# Side-chain substitutions in a nanobody designed against a cyanobacterial toxin

The target is a protein from Cyanobacteriota, annotated as the cytotoxic translational repressor of a toxin-antitoxin stability system; the sequence shown may be one domain of it. The binder is a 118-residue nanobody (VHH). All structures and outcomes described here are computed, and none is measured.

Target sequence: MILEARYSRSFLLDLRQLDRASFERVYEFVFFKFMQIERIQELPELHQLGAHPIFYRFRLDNYLVAIQVIGHFVKFLRILPLPDLNEP

Starting binder sequence: QVKLEESGGGLVQAGGSLRLSCAASGSVSSINALGWFRQAPGKEREFVADINWENGGTYYADSVKGRFTIYRDNYKNTVYLQMNSLKPEDTAVYYCNALVVDRLKNYWGQGTQVTVSS

Folding the sequences together gives this model.
């Protein structure tokens, strides 16, 4: 099944806040390499956010990227720094 | 930053109905999903239903589809869980949950007991 990407306003704002090198790496993945992924399980270090069945995060470069997955639609929500770790 | 208050639990006979309420306060504008989980004695907490706050879409666990309905009040930060055709297997503490992606955090209420007697 082909995944279809969507992008929230907050994700696009986060993207613009990255330094140039990080921006280029994240942009290339999200807008180009992601189109080659057939299942979200291919995303690096994918984890469900708590017990919610549609919210996940994955590792990209030195960031965590939060997504919403409904059917074949993947909505990119936020880019968060790695030290923003899981809370107890 | 998000405070959740549940109500509506109680004792009901099998086949009966209950309606749970969860009112959210505090930083409510940052909520991405608001809904319900439950935990029976000796079992893991399991997802029941939630509402996506952006688009209003609803999602249900297979075990409750067709029997439970989640909905929100558009003018309040409150979600409701209408539980129909209750079974003894539905006996659990029901917890309200708010997901806030900006903080990678889930906020939990204190829970409300639902007991379904045969």
């Amino acid at each position: 099944m082909i995944l279809e990407a969507r992008y929230s306003r907050s994700f696009l704002l986060d993207l613009r806040q990255l330094d140039r090198a990080s921006f280029e790496r994240v942009y290339e993945f999200v807008f180009f390499k992601f189109m080659q992924i057939e299942r979200i399980q291919e995303l690096p270090e994918l984890h469900q956010l708590g017990a919610h069945p549609i919210f996940y995060r994955f590792r990209l470069d030195n960031y965590l990227v939060a997504i919403q997955v409904i059917g074949h639609f993947v909505k990119f929500l936020r880019i968060l720094p790695l030290p923003d770790l899981n809370e107890p | 930053q998000v405070k959740l208050e549940e109500s509506g639990g109680g004792l009901v006979q099998a086949g009966g109905s209950l309606r749970l309420s969860c009112a959210a306060s505090g930083s409510v504008s940052s909520i991405n999903a608001l809904g319900w989980f439950r935990q029976a004695p000796g079992k893991e907490r399991e997802f029941v239903a939630d509402i996506n706050w952006e688009n209003g879409g609803t999602y249900y666990a297979d075990s409750v589809k067709g029997r439970f309905t989640i909905y929100r009040d558009n003018y309040k930060n409150t979600v409701y869980l209408q539980m129909n055709s209750l079974k003894p297997e539905d006996t659990a503490v029901y917890y309200c949950n708010a997901l806030v992606v900006d903080r990678l955090k889930n906020y939990w209420g204190q829970g409300t007991q639902v007991t379904v007697s045969s």

The site consists of β-strands and an adjoining loop, with residues numbered sequentially along each chain. In the starting model, the binder's CDR3 lies against target Leu49, Phe55, Leu77 and Leu80 and forms a salt bridge with Arg78. CDR1 also touches target Phe55, while CDR2 reaches His52, Ile54, Gln68 and Lys75. The framework meets the target loop at Ala51 and Pro53.

Each mutant carries one binder substitution and is compared with the parent, the best design up to that point.

## 1. Leu99Thr

Binder Leu99, in CDR3, packs against target Leu49, His52 and Phe55. Its replacement with the smaller, more polar threonine is predicted to be neutral, and the parent is kept. Thr99 touches only Phe55, while binder Leu104 gains contact with target Arg57. The full reach of leucine appears dispensable here.

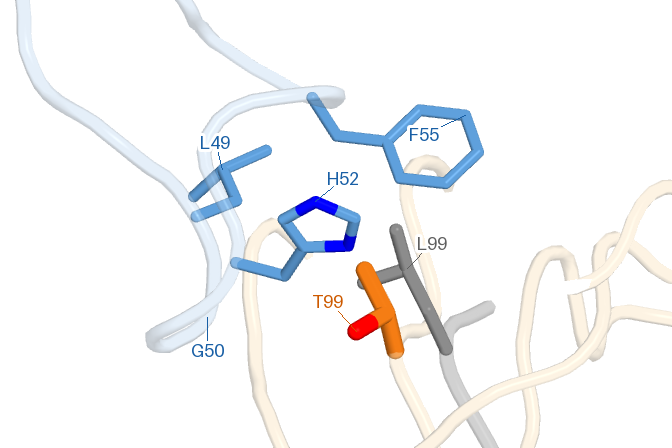
Leu99Thr, with the old side chain in gray, the new one in orange, and target Leu49, Gly50, His52 and Phe55 in blue. The close-ups each come from a single predicted structure, whose polar contacts are dashed; the description keeps to bonds found in a majority of the models.

## 2. Leu99Val

Valine offers a short, wholly nonpolar alternative to the same leucine, which rests on target Leu49, His52 and Phe55. The modelled interaction is essentially unchanged, so Leu99 stays. Val99 keeps His52 and Phe55 but loses Leu49, and binder Leu104 again reaches target Arg57. Its similarity to threonine suggests that a compact, branched side chain is sufficient.

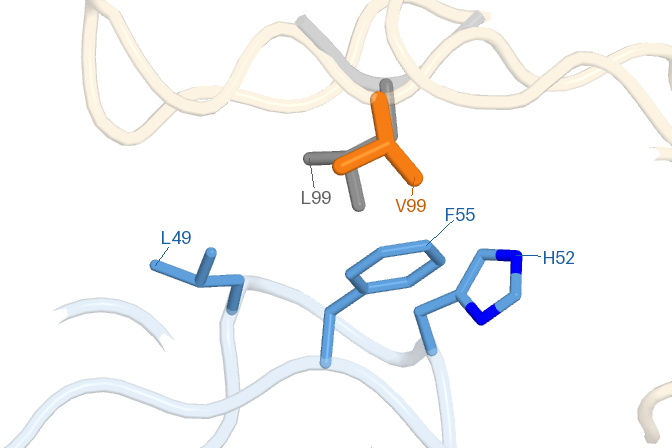
Leu99Val beside target Leu49, His52 and Phe55.

## 3. Leu99Arg

Arginine brings a long, positively charged side chain to the place where Leu99 meets target Leu49, His52 and Phe55. The calculation strongly disfavors this mutant, and it is discarded. No reliable binding arrangement emerges, so new contacts cannot be assigned. A largely nonpolar patch that accepts threonine's small hydroxyl probably cannot accommodate a bulky charged group.

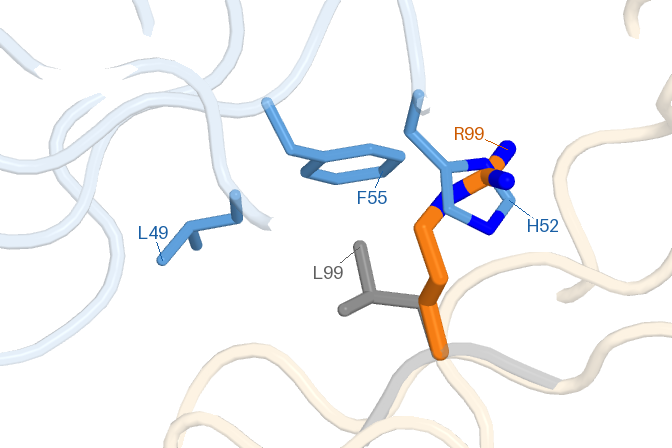
Leu99Arg, laid onto the parent's pose, with target Leu49, His52 and Phe55.

## 4. Asn52Leu

Binder Asn52, in CDR2, forms a hydrogen bond with target Gln68. With leucine in its place, the modelled interaction gets stronger, and this mutant becomes the parent. Leu52 packs against target His52 and Phe55, although binder Tyr59 loses contact with target Ile54. Covering these rings is likely worth more than the former hydrogen bond, for which water can compete.

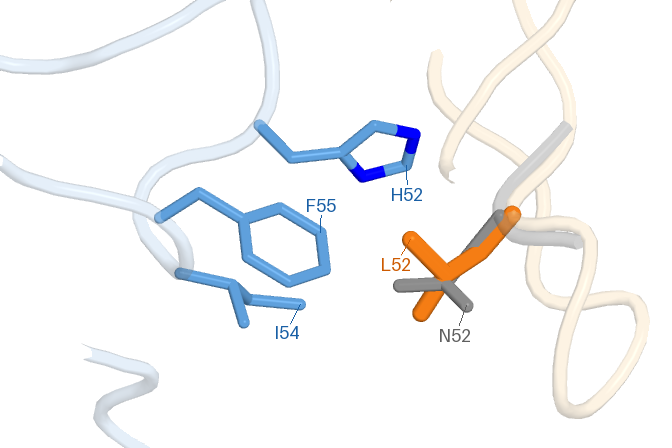
Asn52Leu with target His52, Ile54 and Phe55, the old binder being laid onto the new pose.

## 5. Asn32Ser

In CDR1, binder Asn32 lies against target Phe55. Shortening it to serine is predicted to be neutral, and the substitution is not retained. Ser32 still touches Phe55, while binder Asp50 stops packing against target His52. Either small polar residue seems adequate beside the aromatic ring.

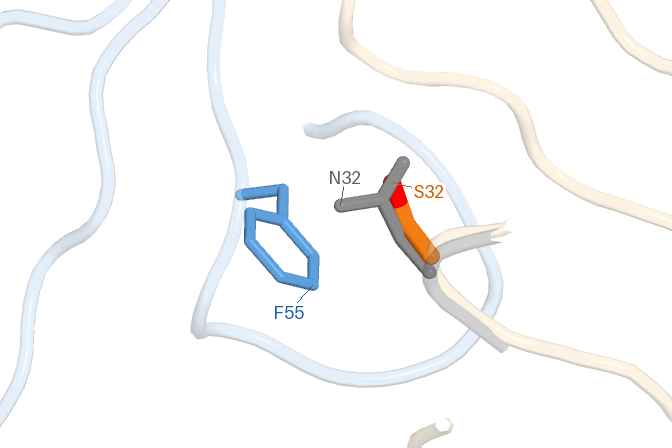
Asn32Ser next to target Phe55.

## 6. Leu99Pro

In the current parent, binder Leu99 contacts target Leu49, Gly50 and Phe55. Proline at this position is predicted to be deleterious, and leucine remains. Pro99 touches only Phe55; binder Tyr59 regains target Ile54, and binder Phe47 loses target Ala51. Threonine is tolerated with equally limited packing, so the likelier cause is proline's constrained backbone and lack of an amide hydrogen.

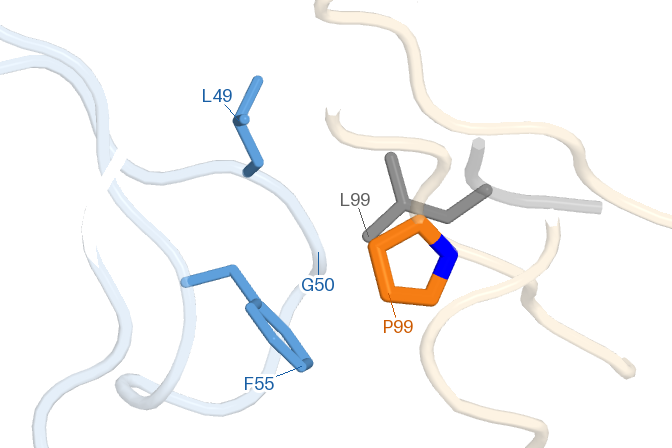
Leu99Pro with target Leu49, Gly50 and Phe55.

## 7. Asp50Tyr

Binder Asp50, in CDR2, both hydrogen-bonds to and packs against target His52. When tyrosine replaces it, the modelled interaction gets weaker, and the parent stands. Tyr50 lies on target Pro53 and Ile54 instead, and neighboring contacts rearrange, with binder Tyr59 losing His52 and binder Leu99 gaining it. The new packing apparently does not make up for the loss of a compact polar partner for the histidine.

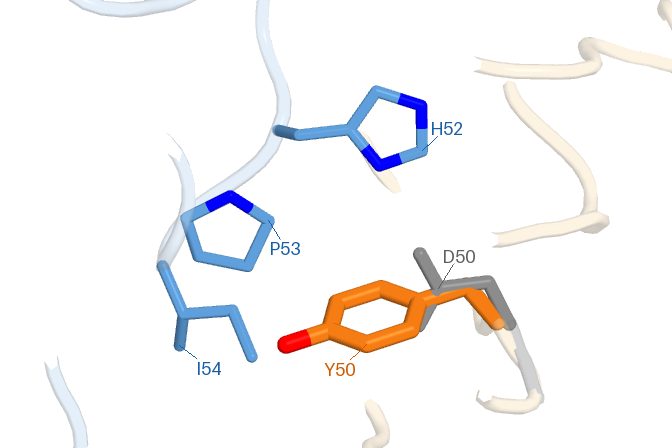
Asp50Tyr with target His52, Pro53 and Ile54, the old binder being laid onto the new pose.

## 8. Leu104Asn

Binder Leu104, in CDR3, sits among target Leu49, Arg57, Leu64 and Leu80. Asparagine, similar in size but polar, is predicted to be severely deleterious and is rejected. The calculation finds no dependable pose for the mutant. Leu104 probably serves as a hydrophobic anchor, since an amide among these leucines would give up water without finding good hydrogen-bond partners.

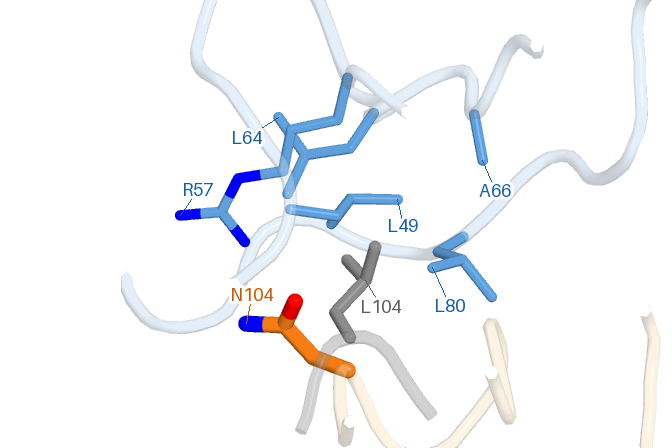
Leu104Asn with target Leu49, Arg57, Leu64, Ala66 and Leu80.

## 9. Asp102Thr

Binder Asp102, also in CDR3, forms a salt bridge with target Arg78. Substitution with threonine is disfavored by the calculation, so the aspartate is kept. Thr102 still packs against Arg78 but cannot pair with its charge, which suggests that the carboxylate is the useful feature.

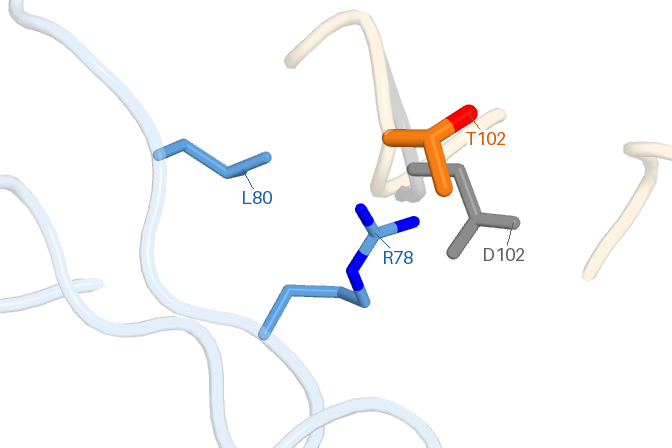
Asp102Thr near target Arg78 and Leu80.

## 10. Asn106Ser

Binder Asn106, late in CDR3, has no persistent contact with the target. Changing it to serine is predicted to be beneficial, and the mutant becomes the parent. Ser106 likewise has no consistent partner in this model. Elsewhere, binder Ala33, Phe37 and Phe47 gain target Phe55, His52 and Pro53, respectively, while binder Phe47, Tyr59 and Leu104 lose target Ala51, His52 and Leu64. The binder may settle slightly differently, but these contacts do not clearly explain the gain.

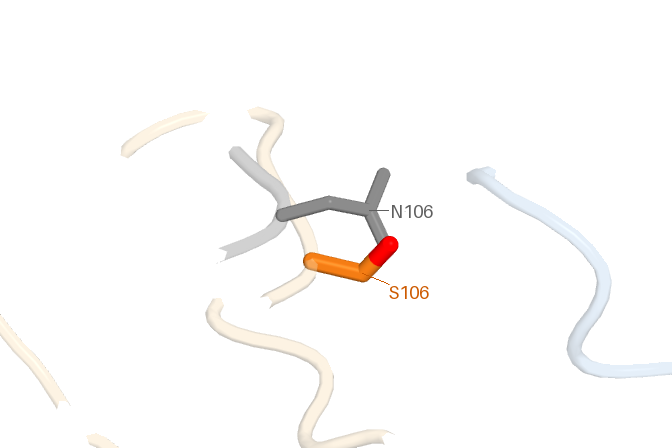
Asn106Ser, with no target residue close enough to be drawn.

## 11. Asn55Asp

Binder Asn55, in CDR2, makes no lasting target contact, although its neighbor Glu54 pairs with target Lys75. The calculation favors aspartate here, and the substitution is carried forward. Asp55 takes over the salt bridge, and Glu54 now hydrogen-bonds to the side chain and backbone of target Ser10. The backbone of binder Asn97 also gains a hydrogen bond to target His52, while binder Asn32 and Leu52 lose packing on target Phe55 and Ile54, respectively. The added carboxylate plausibly helps by satisfying the lysine and freeing Glu54 for another partner.

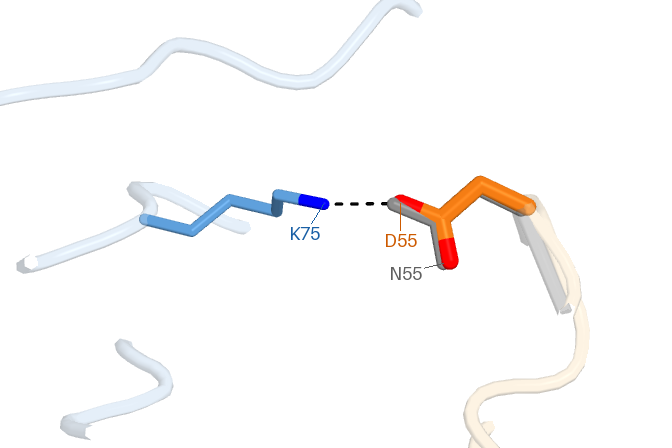
Asn55Asp with target Lys75, the old binder being laid onto the new pose.

## 12. Ala33Ile

Binder Ala33, in CDR1, rests its methyl group on target Phe55. With the larger isoleucine, the modelled interaction gets much weaker, and the mutant is dropped. Ile33 still touches Phe55, but the binder shifts: its Phe47 moves from target Pro53 to Ala51 and His52, and its Glu54 loses the hydrogen bonds to target Ser10. There appears to be too little room for the extra bulk.

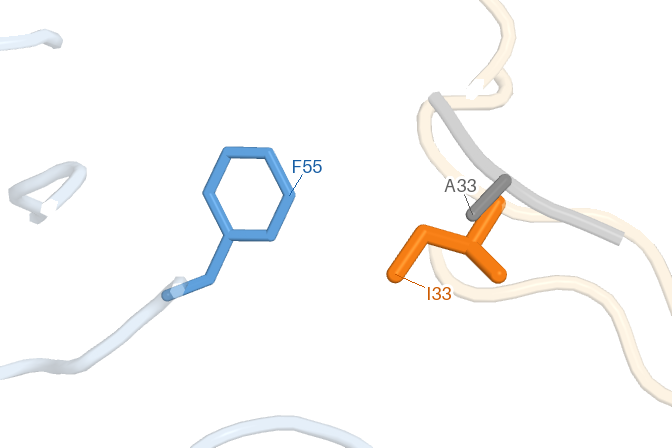
Ala33Ile with target Phe55, the old binder being laid onto the new pose.

## 13. Val101Ile

In the parent, binder Val101 of CDR3 packs against target Ala66, Arg78 and Leu80. Lengthening it to isoleucine is favored by the calculation, giving a new parent. Ile101 keeps those contacts and also reaches target Leu49 and Leu77, though binder Asp50 no longer packs against target His52. The added carbon likely fills spare room on this hydrophobic surface while preserving valine's branched shape.

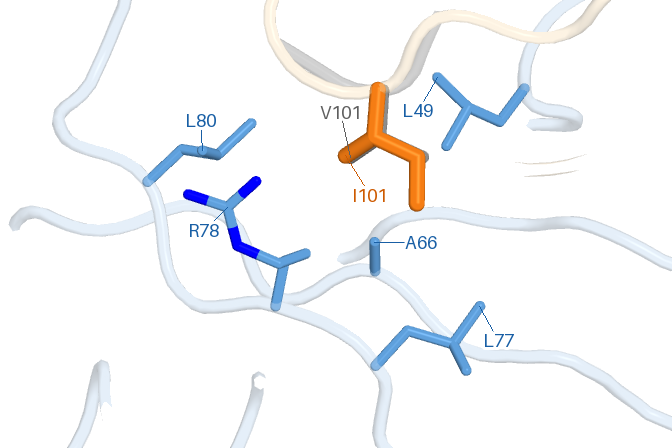
Val101Ile among target Leu49, Ala66, Leu77, Arg78 and Leu80.

## 14. Gly57Ser

Binder Gly57, in CDR2, does not consistently touch the target. Serine leaves the modelled interaction about the same and is not adopted. Ser57 only grazes target Lys75, a contact probably too marginal to matter.

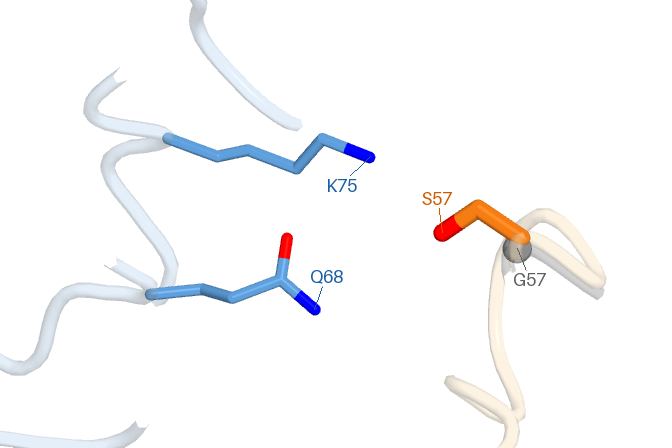
Gly57Ser near target Gln68 and Lys75.

## 15. Ala33Ser

Serine adds only a hydroxyl to binder Ala33, which lies against target Phe55. The change is predicted to be neutral, and alanine stays. Ser33 preserves the Phe55 contact. Taken with the isoleucine mutant, this suggests that small size matters more here than hydrophobicity.

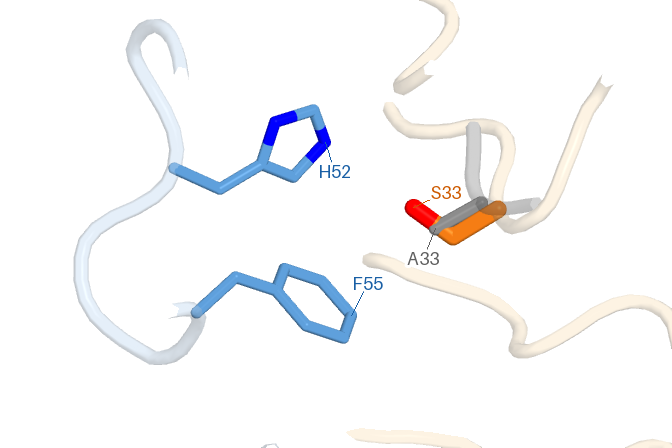
Ala33Ser beside target His52 and Phe55.

## 16. Tyr59Asp

Binder Tyr59, in CDR2, covers target Ile54 and Ile70. Aspartate is disfavored by the calculation, leaving the parent in place. Asp59 touches both isoleucines, but a small charged group is probably a poor substitute for an aromatic ring on this nonpolar surface. Binder Phe37 and Leu99 also lose target Ala51 and His52, respectively. A hydrogen bond that binder Ser106 makes in this parent moves from the backbone of target Ala51 to that of Gly50.

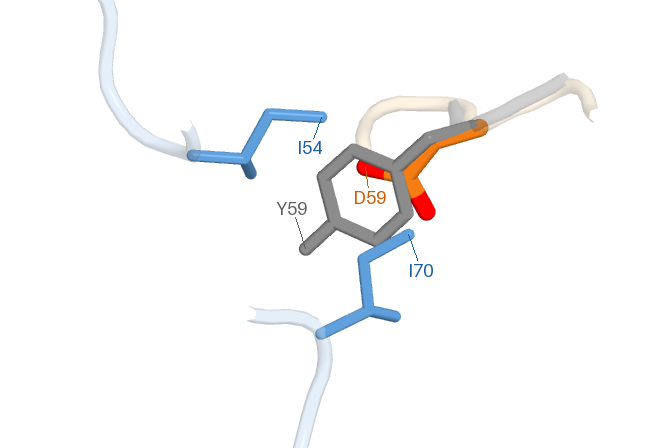
Tyr59Asp with target Ile54 and Ile70.

## 17. Ser29Phe

Binder Ser29, in CDR1, has no regular partner on the target. Introducing phenylalanine is predicted to be neutral, and the parent is retained. Phe29 also makes no sustained contact, so its hydrophobic surface presumably goes unused.

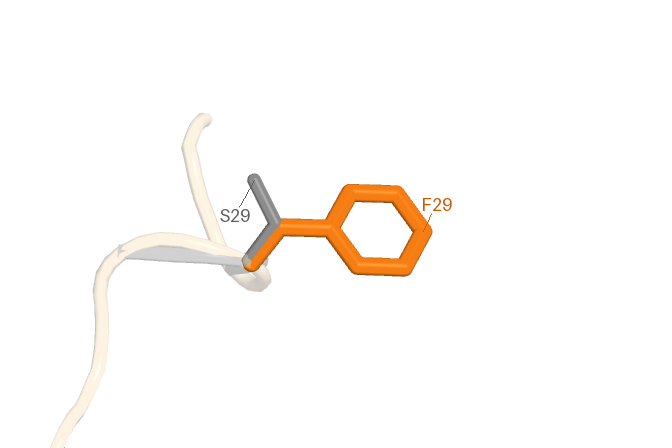
Ser29Phe, with no target residue near enough to be shown.

## Final design

The best design combines Asn52Leu, Asn55Asp, Val101Ile and Asn106Ser. The calculation strongly favors it over the starting nanobody and predicts its interface with confidence.

Final binder sequence: QVKLEESGGGLVQAGGSLRLSCAASGSVSSINALGWFRQAPGKEREFVADILWEDGGTYYADSVKGRFTIYRDNYKNTVYLQMNSLKPEDTAVYYCNALVIDRLKSYWGQGTQVTVSS

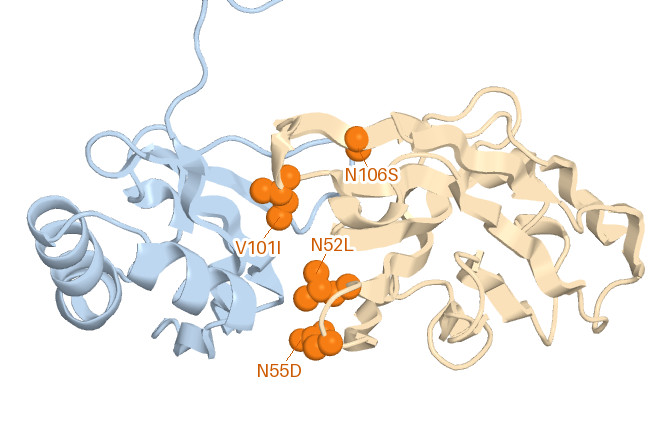
The whole final complex, with the target in pale blue, the binder in pale orange, and side chains that differ from the start as orange spheres.

## What the predictions favor at this site

The predictions favor hydrophobic packing flanked by matched polar groups. In CDR3, binder Ile101 covers target Leu49, Ala66, Leu77, Arg78 and Leu80, and is preferred to valine. Binder Leu104 lies on target Leu49, Leu64 and Pro83 in the final model and appears to need a nonpolar side chain. Around target Phe55, the calculation prefers leucine to asparagine at binder position 52, accepts leucine, valine or threonine at 99, and calls for a small residue at 33. Tyrosine at binder position 59 suits target Ile54 and Ile70.

The favored polar contacts pair binder Asp102 with target Arg78, binder Asp55 with target Lys75, and binder Glu54 with target Ser10. Binder Asp50 and Asn97 hydrogen-bond to target His52, while framework Phe37, Phe47 and Trp108 pack against the same loop. Serine is preferred to asparagine at binder position 106 and bonds to the backbone of target Ala51 in the final model, although that bond is not seen consistently when the serine is first introduced.

The predictions argue most strongly against arginine at binder position 99, asparagine at 104 and isoleucine at 33. They also disfavor proline at 99, aspartate at 59, and replacing the aspartates at 50 and 102 with tyrosine and threonine, respectively. The substitutions tried at binder positions 29, 32 and 57 bring no predicted advantage.